# Mutating a helical minibinder against a DUF3081 family protein

The starting design was an 83-residue minibinder that rested its first and fourth helices against its target, a DUF3081 family protein.

Target sequence: MDNKLTIKEFLRVFDCVRSSGKLLDNRYVLDEISAWHDYDGYTCWLGYKDVTVTLMFHGSLKIEFDKSSNYSDFTNQCLAMITANHSVKES

Starting binder sequence: SEEVEEALEVMKFRVRLQRPVFGDRAEEILSVLREIVSGGEEGESGLTREELIRRLRRLTRRASRRRREMVEYFISVVRRVLQ

Predicted starting complex, target first:
């Protein structure tokens, strides 16, 4: 199965981390996942260990990591976070 | 279409992220975005997609250059896919 993070998953995780995470050094952190954005939201990031996922201007994702096992762990954590926390709010 | 639905979700996310900048207009922008994709069935009814696009541009006219570029990208996806 192709385990590539989708844009919808990115947005859901970002919202979860921002709403439920702790703010540390201009980054929200929840379950080792960090979320931050530039001043006007043009660029948004998720971070986890050596994994960085960037939501680009045109709405595509740039995915960067050194170890593929970290990316696999990251995607599993994202899925777990979405299934555990997604129903909290959407209004 | 999956591509348009994705573009809509990204735009809605960015509007929500920037609520303080859009102020009272945030909800109106979100409504117009949805109506552009749905073809006018839900909202101000009777407006064409092009009229809704003009309204979106007006509602975001004060936004930063980068945000206006994101609006234009969204419009380009809509026109390419839903034309």

All structures and outcomes described here were computational predictions, with no experimental check. Residues of the target are labelled as such; all others belong to the binder.

On helix 1, Phe13 lay against target Leu11, Phe14, Asp15, Cys44 and Leu55, while Arg14 hydrogen-bonded to the backbone of target Tyr42, Met56 and Phe57. Around them, Glu6 touched target Ile7, Arg16 formed a salt bridge with target Asp15, Leu17 met target Arg18 and His37, and Gln18 reached target Asp40.

On helix 4, Arg66 paired with target Asp38 and Asp40 in an acidic loop. Glu69, Met70 and Tyr73 together covered an aromatic patch made of target Tyr42, Phe57 and His58.

## Helix 1 and the binder's periphery

The first candidate combined Arg14Ala, Arg19Glu and Glu69Leu. Arg14 had bonded to the target backbone and Glu69 had leaned on target Phe57, whereas Arg19 had no lasting contact. Predicted affinity fell relative to the starting design. Ala14 only grazed target Asp40 and Gly41, Leu69 scarcely reached target Phe57, and Glu19 stayed free. A methyl side chain cannot donate hydrogen bonds, which made Arg14Ala the likeliest cause, although it was not tested alone.

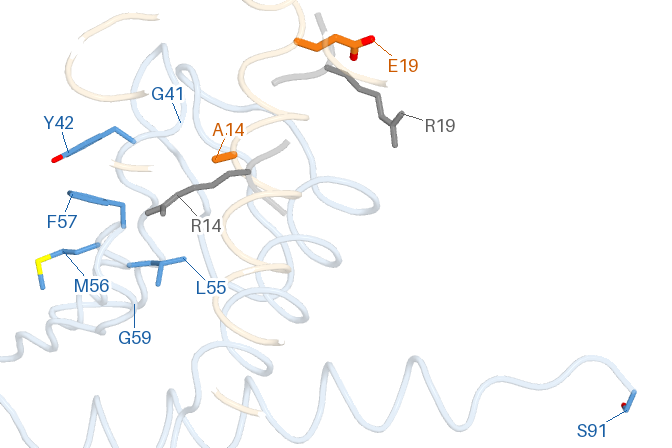
Arg14Ala and Arg19Glu with target Gly41, Tyr42, Met56 and Phe57, showing old side chains in gray, new ones in orange and target residues in blue. Here and below, any dashes link polar atoms that lie close in one sampled model; the text follows the consensus of the predictions, so the two can differ.

Glu9Lys and Arg14Gln changed a residue that brushed target Leu11, along with the same backbone-binding arginine. Predicted binding was much weaker. Gln14 bonded only to the backbone of target Gly41, and Lys9 sat near the like-charged target Lys8. Glutamine probably lacked the reach and donor groups to replace arginine, and repulsion may have added to the cost.

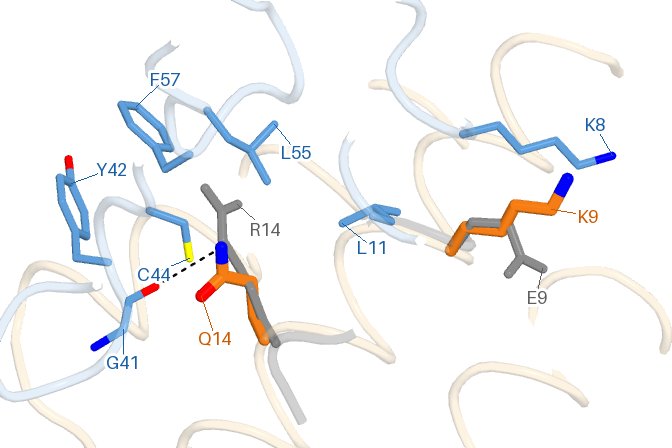
Arg14Gln and Glu9Lys with target Lys8, Leu11, Gly41 and Tyr42.

Gln18Met replaced an amide that had touched target Asp40 and hydrogen-bonded to its backbone. The mutation was computed to be favorable, and this candidate became the current lead. Met18 gave up the bond but lay along target Asp40 and Gly41, while Arg67 now bonded to the backbone of target Asp40. A flexible, nonpolar side chain apparently fitted well beside glycine, which leaves the main chain exposed.

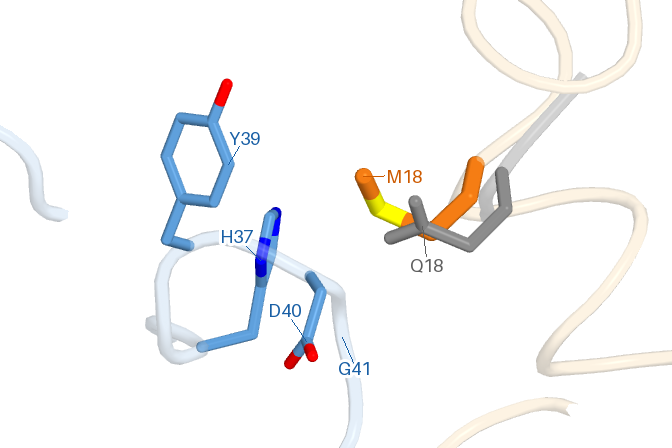
Gln18Met beside target His37, Tyr39, Asp40 and Gly41.

Ser45Thr added a methyl group to a loop residue with no persistent target contact. Predicted affinity was essentially unchanged, and the mutation was not kept. Thr45 likewise remained outside the interface.

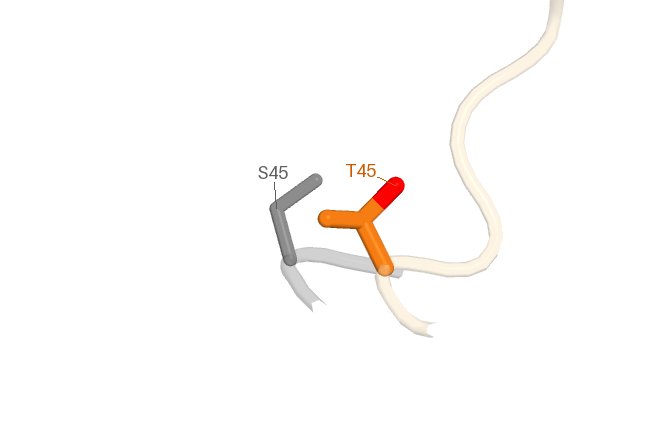
Ser45Thr, with no target residue near enough to be drawn.

## The hydrophobic patch and its charged neighbors

The next candidate carried Glu9Leu, Phe13Leu and Met70Phe. Glu9 had skimmed target Leu11, Phe13 had covered the adjoining hydrophobic patch, and Met70 had contacted target Tyr42 and Phe57. The set was predicted to be severely damaging. Leu9 gained contact with target Lys8 and Leu11, and Phe70 kept methionine's partners, but Leu13 reached only target Leu11 and Phe14. The Arg16 salt bridge and Arg67 backbone bond also disappeared. Leucine may have been too small to stand in for the ring at position 13, though the blame could not be divided.

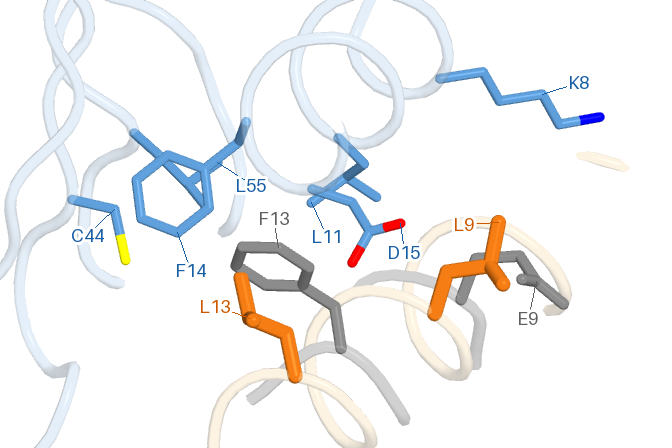
Phe13Leu and Glu9Leu with target Lys8, Leu11, Phe14, Cys44 and Leu55.

Val10Ala, Arg14Lys and Arg67Phe were made together. Val10 had lightly touched the hydrophobic patch, and both arginines had bonded to the target backbone. These mutations were expected to reduce affinity. Lys14 bonded to the backbone of target Gly41 and Tyr42 but missed target Met56 and Phe57, suggesting that one amino group could not span the sites served by a guanidinium. Ala10 and Phe67 made only glancing contacts, while Ser64 gained a hydrogen bond to target Asp40.

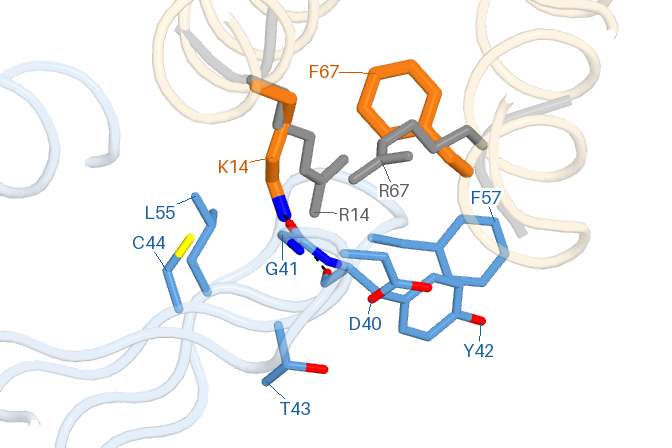
Arg14Lys and Arg67Phe with target Asp40, Gly41, Tyr42 and Cys44.

Glu6Asp, Arg16Tyr and Met70Leu altered the contact with target Ile7, the salt bridge to target Asp15 and the packing against target Tyr42 and Phe57, respectively. The combination was computed to be unfavorable. Leu70 retained both aromatic partners, but Asp6 hardly reached the target, Tyr16 made no stable contact, and Phe13 lost some of its packing. The missing salt bridge was one plausible contributor.

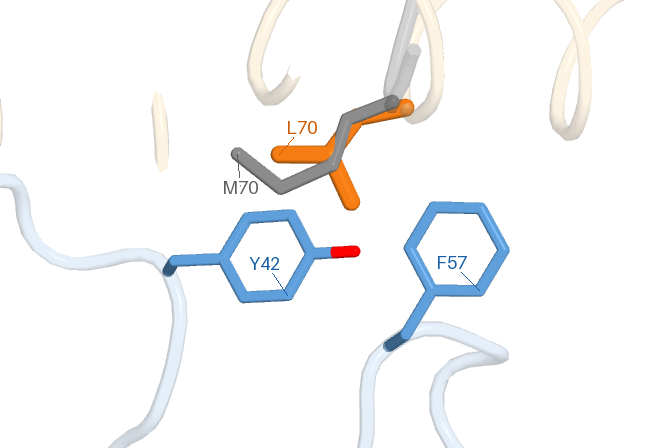
Met70Leu against target Tyr42 and Phe57.

Another candidate introduced Glu9Tyr, Leu17Glu and Arg66Asp. Glu9 had been marginal, but Leu17 had rested against target Arg18 and His37, and Arg66 had paired with target Asp38 and Asp40. Predicted affinity fell sharply. The binder could not be placed reliably, so no new contacts could be read. An aspartate facing the acidic loop would probably be repelled, and losing the nonpolar leucine may also have mattered.

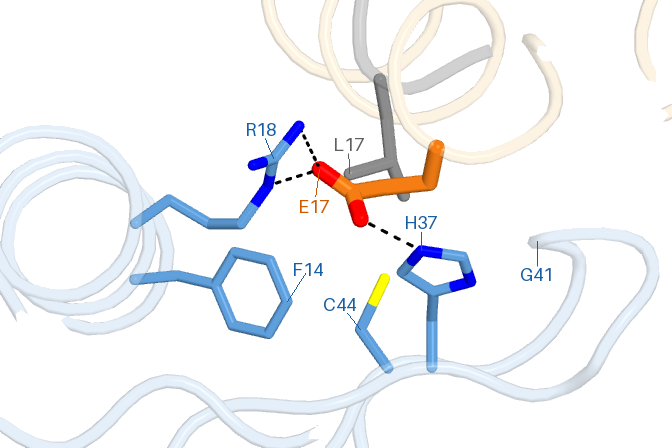
Leu17Glu with target Phe14, Arg18 and His37.

## The target loops and the helices facing them

Leu30Lys, Ser45Thr and Tyr73Trp changed two residues away from the interface and a tyrosine that, in the current lead, touched target Phe57 and His58. Predicted affinity rose, and all three were carried forward. Trp73 lay against target His58 and Gly59 and hydrogen-bonded to that histidine's backbone. Glu69 gained a hydrogen bond to target Tyr42 as Arg14 lost its own. Since Lys30 and Thr45 stayed clear of the target, the larger indole ring was the most direct explanation, though its effect was not isolated.

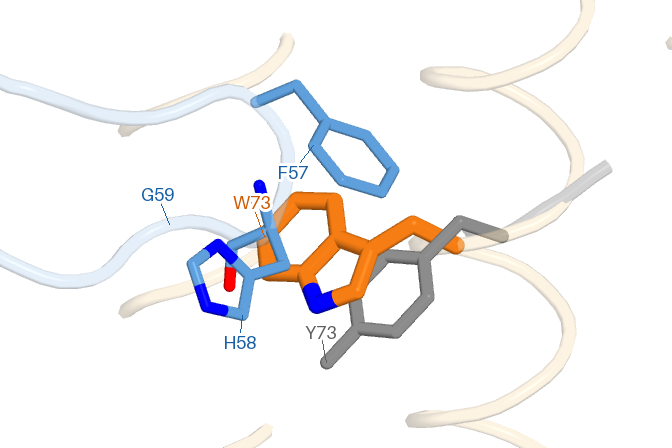
Tyr73Trp beside target Phe57, His58 and Gly59.

Arg14Phe and Met18Ser replaced the arginine bonded to the backbone of target Met56 and Phe57 and the methionine covering target Asp40 and Gly41. The pair was computed to be highly unfavorable. Both new residues made only faint contact, and Trp73 lost its backbone bond. A phenyl ring has no conventional hydrogen-bond donor and serine has little reach, so both probably contributed.

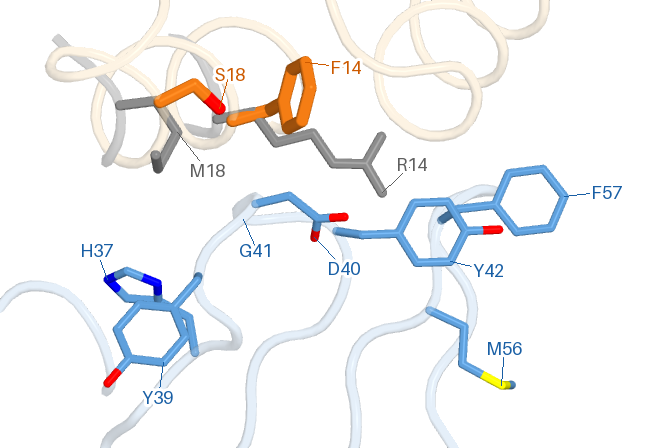
Arg14Phe and Met18Ser with target Asp40, Gly41, Met56 and Phe57.

Met18Asp changed only the residue lying over target Asp40 and Gly41. It was expected to reduce affinity greatly. Asp18 kept just a trace of contact with target Asp40. The likely penalty was twofold: lost packing, and a negative charge brought toward an acidic loop.

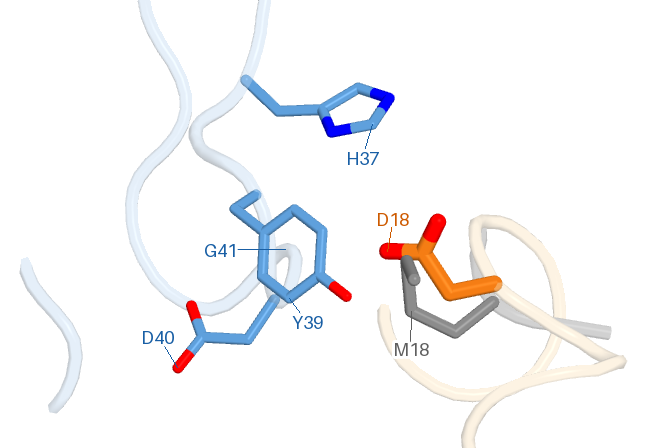
Met18Asp near target Tyr39, Asp40 and Gly41.

Glu6Leu, Glu9Pro and Leu17Arg all lay on helix 1. Glu6 had contacted target Ile7, Glu9 had brushed target Leu11, and Leu17 had met target Arg18 and His37. Predicted binding was far weaker, and no dependable arrangement of the complex emerged. Proline could have disrupted the helix, and Arg17 could have been repelled by target Arg18, but there were no contacts to support either idea.

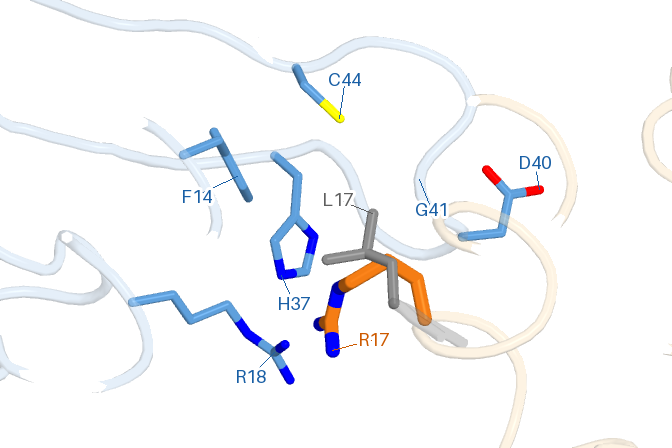
Leu17Arg with target Phe14, Arg18, His37 and Asp40.

Arg67Gln removed the charge from a residue that touched target Asp40 and bonded to its backbone. It was predicted to be tolerated, with no clear gain, and the current lead stood. Gln67 preserved both interactions, and Ser64 added a hydrogen bond to target Asp40. Positive charge therefore seemed dispensable at position 67.

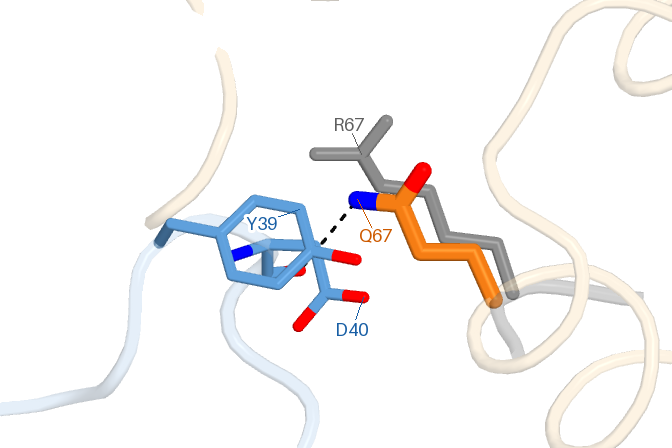
Arg67Gln beside target Tyr39 and Asp40.

Trp73His put a smaller ring where tryptophan had spanned target His58 and Gly59. Predicted affinity fell. His73 still touched target His58 but lost the backbone bond and the contact with target Gly59. Although Arg14 regained its bond to target Tyr42, histidine was apparently too short to engage this loop as fully.

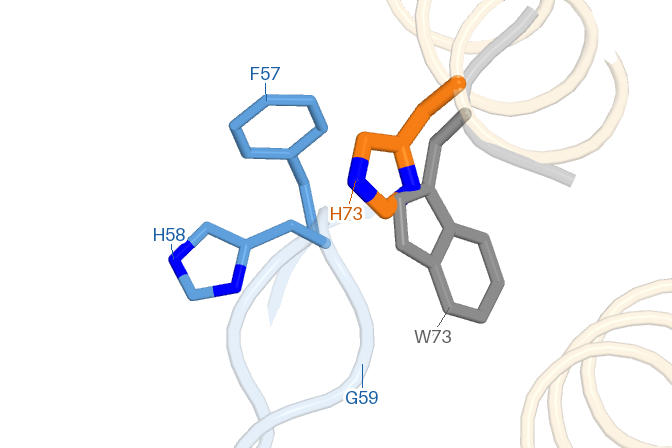
Trp73His with target Phe57, His58 and Gly59.

Leu47Glu and Arg67Phe changed a loop residue outside the interface and the arginine bonded to target Asp40. Together they were predicted to be advantageous, and both entered the current lead. Glu47 stayed off the target and Phe67 merely grazed it. Ser64 and Arg66 now pressed against target Asp40, with Ser64 also hydrogen-bonding to it, while Met18 lost target Gly41 and Glu69 lost its bond to target Tyr42. These contacts did not clearly explain the gain, since the Ser64 bond had also accompanied Arg67Gln without benefit.

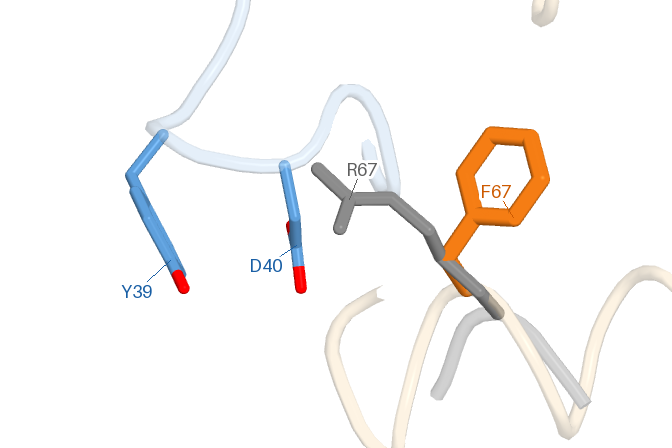
Arg67Phe beside target Tyr39 and Asp40.

## The polar rim and the aromatic patch

Arg16Lys, Leu17Glu and Arg66Gln altered the salt bridge to target Asp15, the packing against target Arg18 and His37, and the salt bridges to target Asp38 and Asp40. Predicted affinity dropped steeply, and the binder's position became too uncertain to assign contacts. Glutamine could not have preserved the charge pairing of Arg66. Leu17Glu had again accompanied a large loss, but both times Arg66 had changed too.

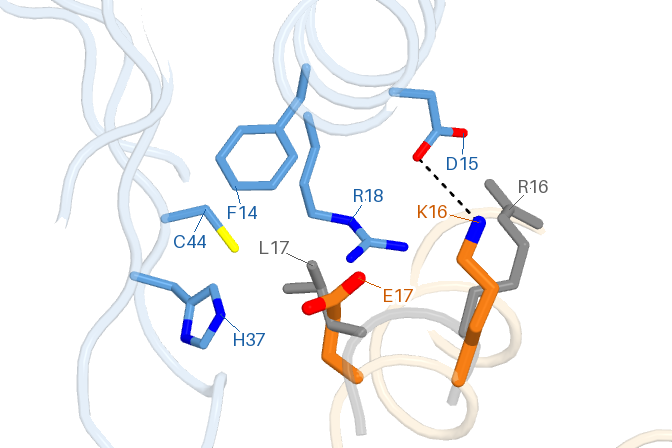
Leu17Glu and Arg16Lys with target Asp15, Arg18 and His37.

Glu6Asp, Glu9Ser and Phe67Tyr modified the contact with target Ile7 and slight contacts with target Leu11 and Asp40. Computed affinity stayed about level, so none was retained. Asp6 formed a salt bridge with target Lys8, Ser9 hydrogen-bonded to the same lysine, and Tyr67 remained marginal. Polar interactions at the rim compete with water, which may explain why the new ones brought no evident benefit.

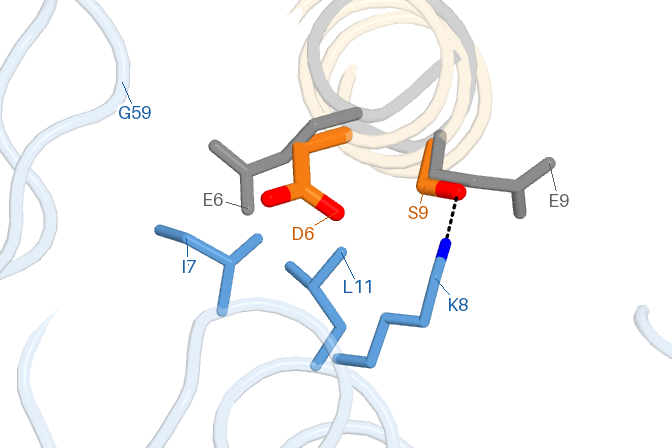
Glu6Asp and Glu9Ser with target Ile7, Lys8 and Leu11.

Met70Glu placed a carboxylate where methionine had lain against target Tyr42 and Phe57. This single mutation was predicted to be very damaging. Glu70 still touched both rings and even bonded to the backbone of target His58, but the bonds of Arg14 shifted and Trp73 lost target Gly59. Stripping water from a charge beside aromatic rings probably cost more than the added hydrogen bond returned.

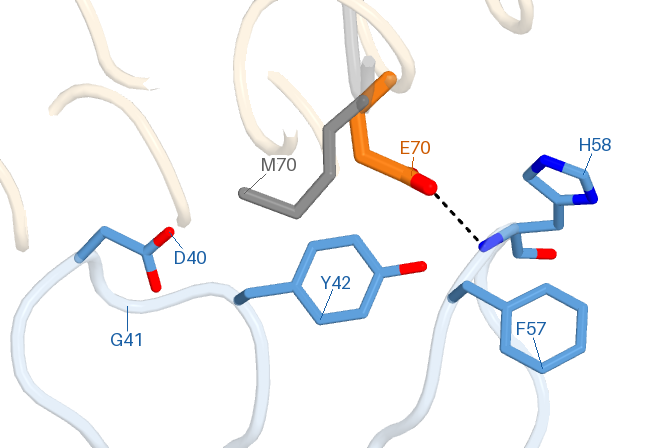
Met70Glu with target Tyr42, Phe57 and His58.

Glu9Ala, Leu17Lys and Met70Glu replaced a glutamate that skimmed target Leu11, the leucine beside target Arg18 and His37, and the methionine on the aromatic patch. Predicted binding was much weaker than for the current lead. Ala9 made little contact, Lys17 met target Phe14 and paired with target Asp15, and Glu70 left target Tyr42 while bonding to the backbone of target His58 and Gly59. Met70Glu alone had caused a large loss, so the effect of Lys17 remained unclear.

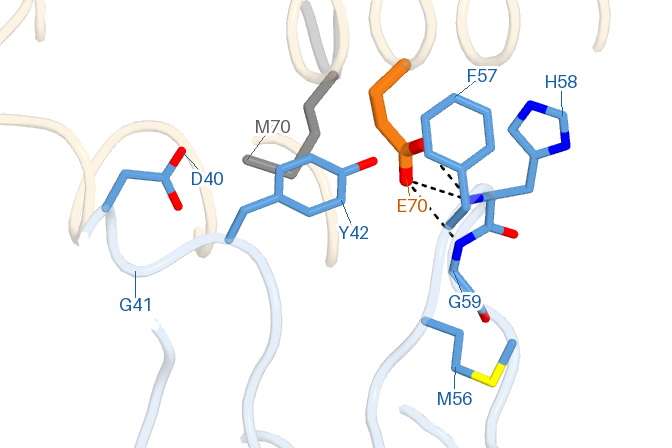
Met70Glu with target Tyr42, Phe57, His58 and Gly59.

## The whole interface

The best design overall carried Gln18Met, Leu30Lys, Ser45Thr, Leu47Glu, Arg67Phe and Tyr73Trp. Its predicted binding was far stronger than that of the starting design, and its interface was modelled with confidence.

Final binder sequence: SEEVEEALEVMKFRVRLMRPVFGDRAEEIKSVLREIVSGGEEGETGETREELIRRLRRLTRRASRRFREMVEWFISVVRRVLQ

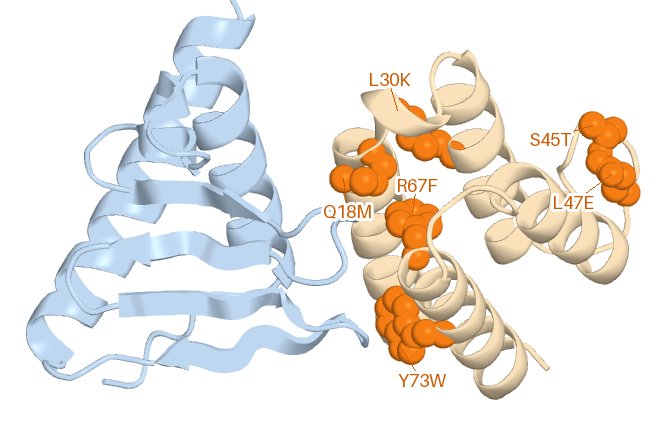
The final complex, with the target in pale blue, the binder in pale orange and side chains that differ from the start as orange spheres.

On helix 1, the predictions favored phenylalanine at position 13 over the hydrophobic patch, arginine at 14 to reach the backbone of target Met56 and Phe57, leucine at 17, and methionine at 18 against the acidic loop. On helix 4, they favored methionine at 70 against target Tyr42 and Phe57, and a large aromatic at 73, preferably tryptophan, over target His58 and Gly59. Arg16 complemented target Asp15, Arg66 paired with target Asp38 and Asp40, and Ser64 added a hydrogen bond to the latter. Single mutations supported the preferences at 18, 70 and 73; the others were inferred from contacts and combined changes. Positions 45 and 67 were permissive.

The predictions argued against acidic side chains at 18 or 70 and a small ring at 73. Less directly, they disfavored replacing Arg14, shrinking Phe13, adding charge at 17 or removing the positive charge at 66. Overall, they favored nonpolar coverage of this site supported by well-placed arginines, and extra polar bonds did not make up for losing it.